The target is the competence protein ComK from Paraliobacillus ryukyuensis, or possibly one domain of it. Its binding site combines helix, strand and loop surfaces, and the binder is a helical miniprotein of 81 residues. Every structure and outcome here is computed, and nothing has been measured.

Target sequence: MGHIKQNYSNTICKHYIVSNNTLAIVPVRAINFDAIAYEKERTIQVRQTPLQIIKASCIHHGATYEGRRRASCHLLGLVQKVPIVMNERPLIYSFPSQSAHNFSASWVFAKHILHITAHPNKAIQQTIITFHNKQQLFLNESTYAPTNKAMYL

Starting binder: NSSSSSLAEQIAIAAAYFHFLRAVVSGSSDDDDDDKIKKLLRQAEKLLERIEDKEISEKKKKKLLKKLVKKLKKLFKILKR

Binder helix 1 makes most of the starting contacts, running from target L75 and V85 past Y93 and F95 to I116. Helix 3 meets target L75, L76 and Y152. Each candidate applies swaps to the binder's working design, the best so far, and is compared with it.

## Candidate 1

Q: Will A14Q/A16F let the binder engage the target more strongly?

A: No, far less strongly, by prediction. In helix 1, A14 only grazes target L75, while A16 nestles against target P83 and Y93. The candidate has no reliable modelled placement, so its contacts are unknown. Phenylalanine may be too bulky for position 16.

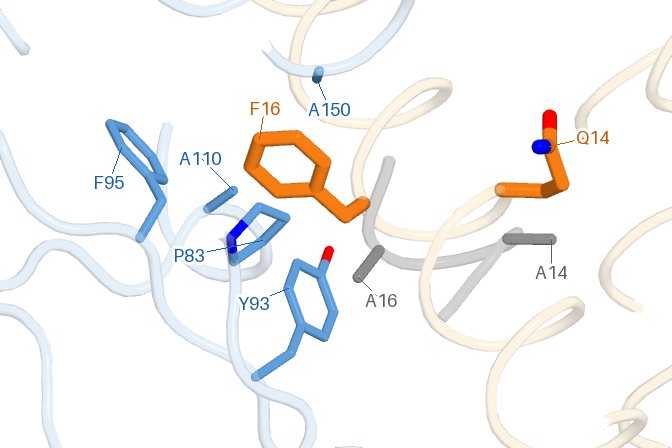
A16F/A14Q near target P83, Y93 and F95, with old side chains gray, new ones orange and target residues blue. In every panel, a dashed line is a polar contact in that particular model; some don't hold up in repeat predictions, and the text doesn't count them.

## Candidate 2

Q: Could A12H/A16Y give the binder a tighter hold?

A: No, the predicted hold is much looser. Rings replace the alanines facing target V85 (position 12) and target P83 and Y93 (position 16). Again no dependable placement emerges, suggesting that this face of helix 1 has little spare room.

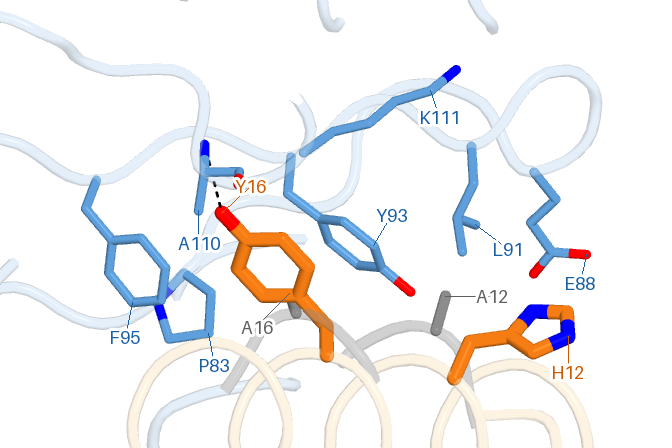
A16Y/A12H near target P83, E88, L91 and Y93.

## Candidate 3

Q: Is E9Q/A12R/R22Q/L79W expected to keep, gain or lose binding?

A: It is likely to lose binding. Binder R12 leaves target V85 for E88 and L91, and W79 in helix 3 reaches target Y144 and P146. However, Q9, Q22 and the unchanged S26 lose the hydrogen bonds those positions made to target E88, I113 and L114. Together, these losses may outweigh the added packing.

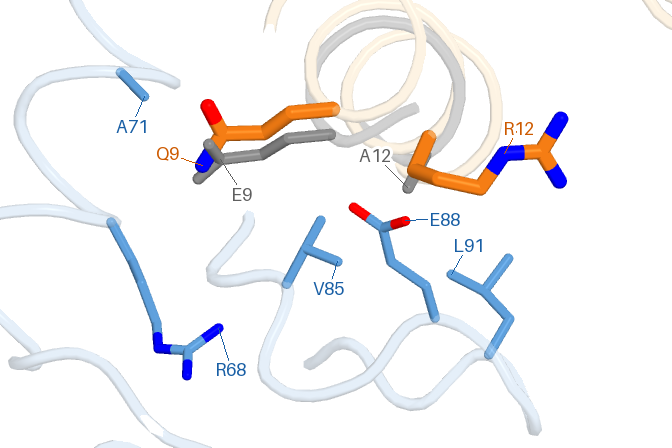
A12R/E9Q near target V85, E88 and L91.

## Candidate 4

Q: Will Q10V/A16L/F20I/S26L strengthen engagement?

A: No, predicted engagement is far weaker. Binder V10 still meets target L75, but L16 trades target P83 for F95, I20 loses target I116 and Y144, and L26 cannot make serine's side-chain hydrogen bond. The binder shifts, pulling its I13 off target A71 and S72. Crowding at position 16 is again a plausible cause.

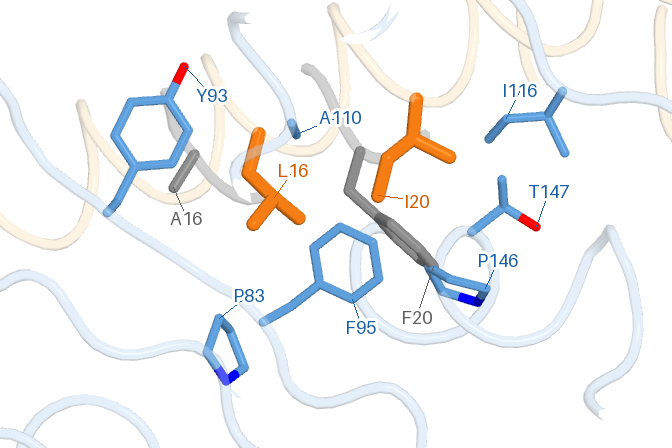
F20I/A16L near target P83, Y93, F95 and I116.

## Candidate 5

Q: Could I13M/V24L tighten the hold?

A: No, the modelled hold is much looser. Binder I13 fits among target A71, S72, L75 and L76, whereas methionine gives up L76 for V85. Binder L24 moves from target P146 to I116 and M151, and A16 loses target P83. Both swaps stay hydrophobic, so shape may be what matters.

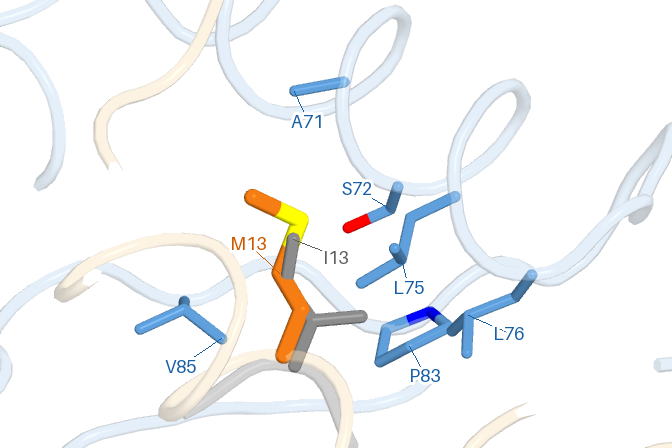
I13M among target A71, S72, L75, L76 and V85.

## Candidate 6

Q: Should F20M/F76Y keep, gain or lose binding?

A: It is likely to gain binding, and becomes the working design. In mid-helix 1, M20 keeps target F95 and exchanges I116 and Y144 for A110 and Y152. In helix 3, Y76 moves from target M151 and Y152 to L78 and L153. Flexible methionine may settle into this hydrophobic patch better than a rigid ring, though either swap could be responsible.

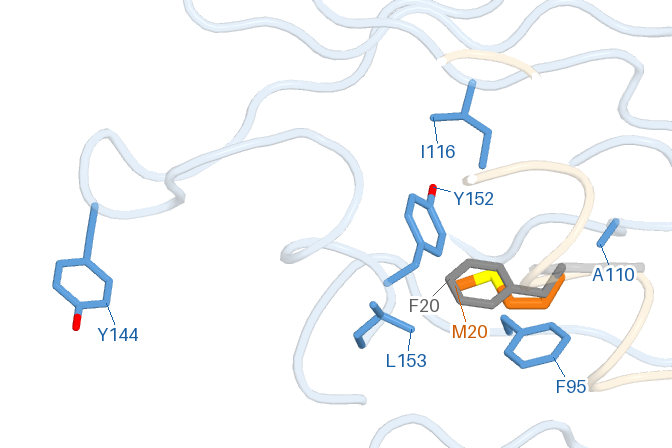
F20M near target F95, A110, I116 and Y152.

## Candidate 7

Q: Will A12L/I13F/S28V/D31S make the binder engage more strongly?

A: No, much less strongly in the prediction. Binder F13 loses target L75 and L76, and L12 slides from target V85 to E88 and L91. In the binder's loop, V28 reaches target K149, while position 31 stays unengaged. Hydrogen bonds to target E88 and I116 vanish, perhaps because the larger residues unseat helix 1.

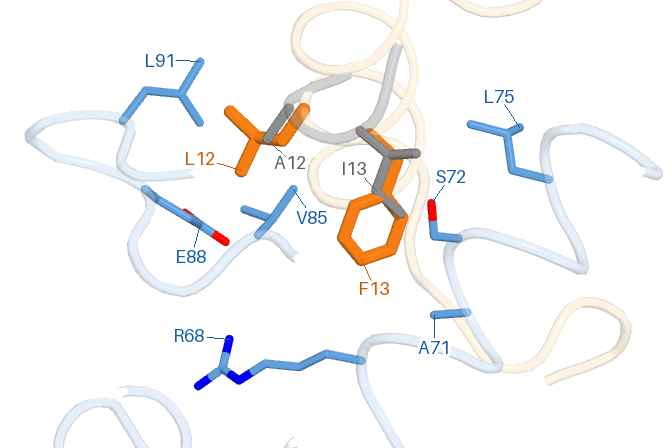
I13F/A12L near target L75, V85, E88 and L91.

## Candidate 8

Q: Could R22D/V24I/S26A/R42K give a tighter hold?

A: No, the computed hold stays similar, and the swaps are not kept. Binder positions 22 and 26 lose hydrogen bonds to the target backbone at A110, I113 and L114, while I24 rests against target Y152 and A26 against target H115. Position 42, in helix 2, has no lasting contact either way. Those bonds seem dispensable here, or the new packing offsets them.

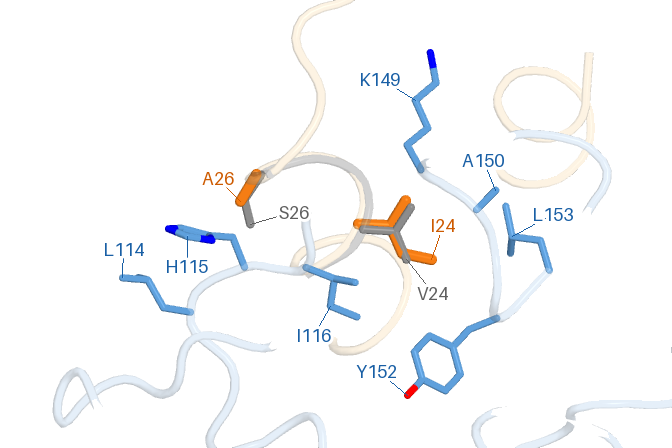
V24I/S26A near target L114, H115 and Y152.

## Candidate 9

Q: Is A8R/A12Y/G27V/Y76I predicted to keep, gain or lose binding?

A: A loss of binding is likely. Binder R8 forms a salt bridge with target E88 but sits near the like-charged target R89. Binder Y12 spreads over target V85, E88 and L91, and V27 meets target H115 and T117. Against these additions, I76 loses target L153 and E9 loses its bond to target E88. Extra contacts need not mean a better fit.

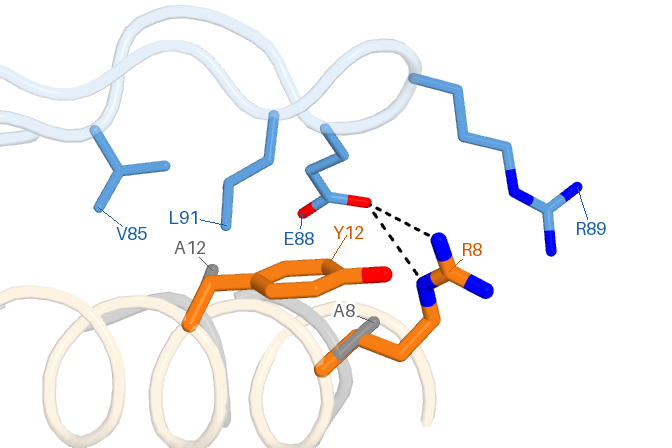
A12Y/A8R near target V85, E88, R89 and L91.

## Candidate 10

Q: Will V24D/L79D let the binder engage more strongly?

A: No, weaker engagement is predicted. Binder D24 gains a hydrogen bond to target Y144, but D79 abandons target L153. Binder F95-facing Y17 loses that target contact, and M20 and Y76 lose target Y152 and L153, respectively. Charged carboxylates probably suit this hydrophobic surface poorly.

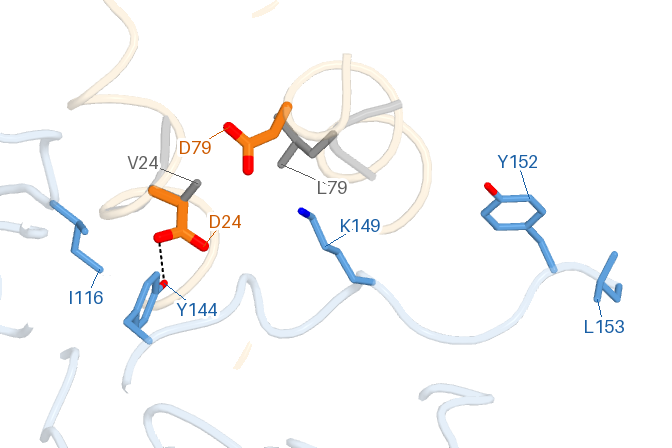
V24D/L79D near target Y144, Y152 and L153.

## Candidate 11

Q: Could H19K/S26A tighten the binder's grip?

A: No, the predicted grip is about the same, so the working design stands. Binder K19 lies against target Y93 as histidine did, plausibly using its hydrocarbon stem. Binder A26 gives up the hydrogen bond to target L114, and R22 loses its bond to target I113, again at little apparent cost.

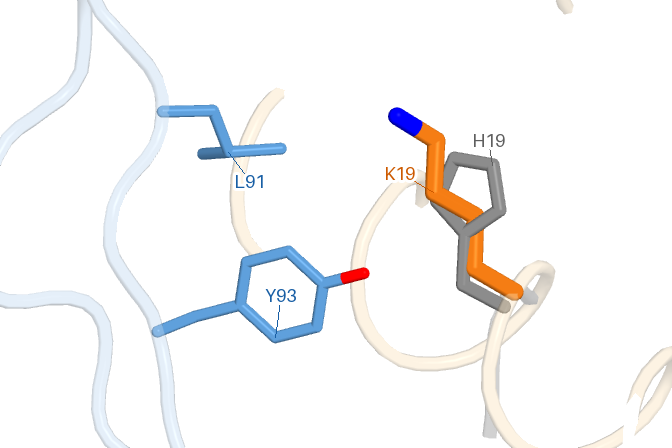
H19K near target L91 and Y93.

## Candidate 12

Q: Is L21I/R22Y/V24T/K80E expected to keep, gain or lose binding?

A: It will probably lose binding. Binder I21, Y22 and E80 make no lasting target contact, and T24 only brushes target I116. Binder positions 21 and 76 lose target L153, and M20 loses target Y152. Since R22 was replaced without a predicted penalty in candidate 8, the lost hydrophobic contacts are the likelier explanation.

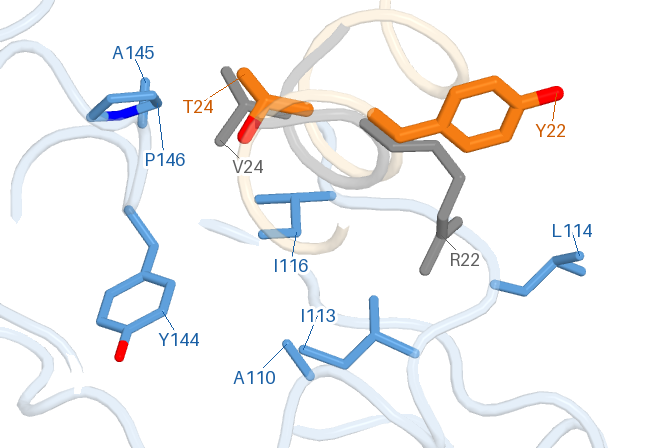
V24T/R22Y near target A110, I113 and I116.

## Candidate 13

Q: Will A8R/Y17V/M20F/V24I strengthen engagement?

A: No, modelled engagement is weaker. Binder V17 keeps target L76 and P83 but no longer reaches L78 or F95. Binder F20 and I24 both meet target I116 rather than Y152. Salt bridges from binder R8 and D30 to target E88 and K149 apparently cannot offset the thinner packing, and R8 again lies near target R89.

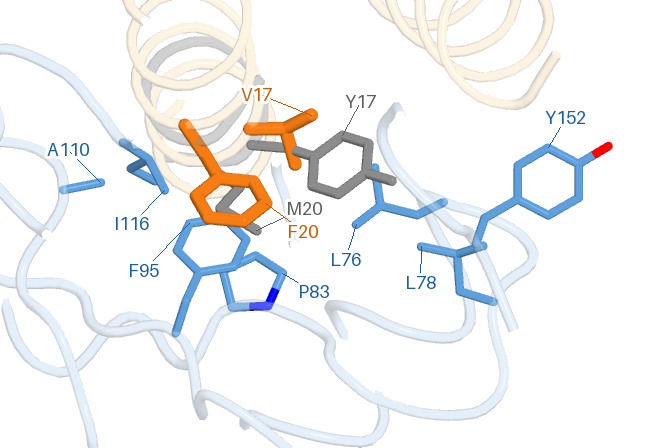
M20F/Y17V near target L76, L78, F95 and Y152.

## Candidate 14

Q: Could A8N/I13F/K73Y/Y76L give a firmer hold?

A: No, a far looser hold is expected. Binder F13 again leaves target L75 and L76, this time reaching R68. In helix 3, Y73 only skims target L76, and L76 of the binder loses target L153 and scarcely meets L78. Binder N8, like alanine, just brushes target E88. Both helices seem to lose purchase on the target's leucines.

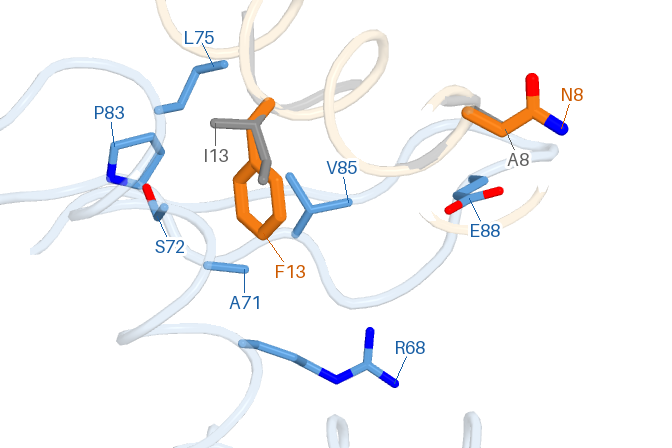
I13F/A8N near target R68, A71, L75 and E88.

## Candidate 15

Q: Should I13L/M20F/G27N/Y76F keep, gain or lose binding?

A: A large loss of binding is likely. Binder L13 loses target L76, F20 retains only target F95, and F76 returns to target Y152, while N27 meets target T117. This candidate undoes both earlier accepted swaps, so the change at position 13 cannot take all the blame.

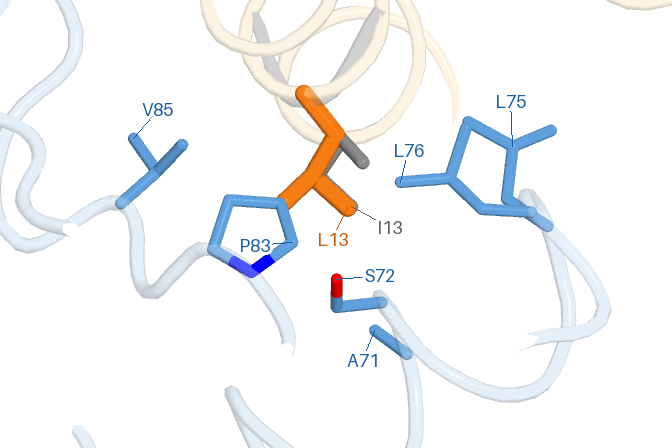
I13L among target A71, S72, L75 and L76.

## Candidate 16

Q: Will Y17F/H19G/M20K/L79M let the binder engage more strongly?

A: Yes, more strongly by prediction, and all these swaps join the working design. Binder K20 still lies against target F95 and adds hydrogen bonds to the backbone of target K81 and Y152. Lysine's hydrocarbon stem and charged tip plausibly suit this mixed setting, though its effect is not isolated.

Binder F17 keeps target L76, L78 and P83 but loses F95, G19 largely releases target Y93, and M79 keeps target L153. Binder S28 gains a hydrogen bond to target K149, while bonds to target E88 and I116 disappear.

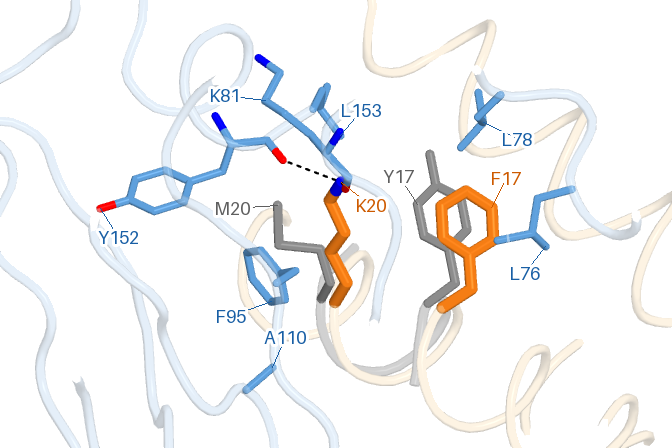
M20K/Y17F near target L78, K81, F95 and Y152.

## Candidate 17

Q: Could I13L/K20N tighten the hold?

A: No, the predicted hold is much looser. Binder L13 trades target L76 for V85. Binder N20 touches target Y93 and F95 but lacks lysine's backbone bonds, probably because it is too short. Binder S28 and M79 also lose target K149 and L153. Either swap, or both, could explain the drop.

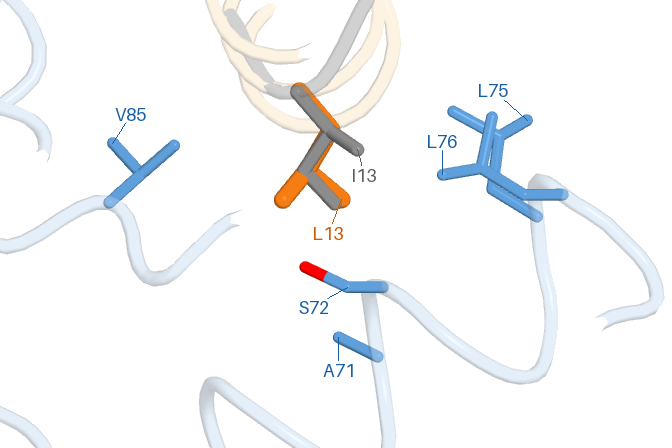
I13L among target A71, S72, L75, L76 and V85.

## The resulting design

Candidate 16 is the overall best, carrying Y17F/H19G/F20K/F76Y/L79M relative to the start. It is predicted to bind far better than the starting design, with a confidently modelled interface.

Final binder: NSSSSSLAEQIAIAAAFFGKLRAVVSGSSDDDDDDKIKKLLRQAEKLLERIEDKEISEKKKKKLLKKLVKKLKKLYKIMKR

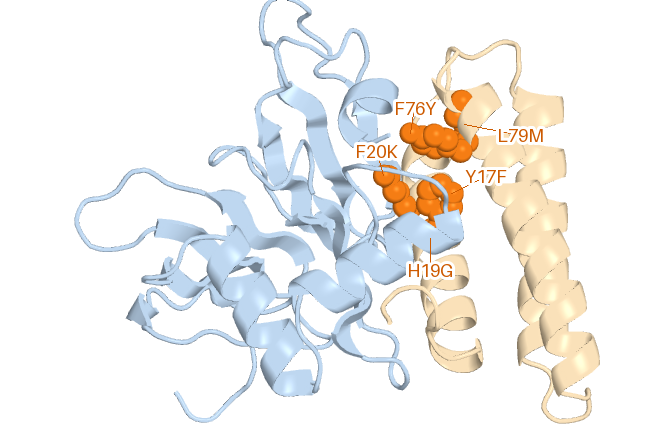
The whole final complex, with the target pale blue, the binder pale orange and side chains that differ from the start as orange spheres.

## What this target wants

The predictions favor a closely seated helix 1, with isoleucine at binder position 13 against target A71, S72, L75 and L76. Every candidate with methionine, leucine or phenylalanine there loses target L76 and fares far worse. Alanine is favored at binder positions 12 and 16, facing target V85, P83 and Y93. Swaps always came in groups, so these preferences are inferred.

At binder position 17, the predictions favor an aromatic ring that reaches target L78. Position 20 appears to want a long, flexible side chain over target F95: methionine or, in the best design, lysine bonded to the target backbone. In helix 3, they favor tyrosine at 76 against target L78 and L153, with methionine or leucine at 79 against target L153. Binder positions 19, 22 and 26 look more tolerant.

The predictions argue against added bulk at binder positions 12 and 16, any of the tested replacements for I13, short side chains at 17 or 20, and paired aspartates at 24 and 79. They also give no reason to trade hydrophobic fit for salt bridges at the edge of the site.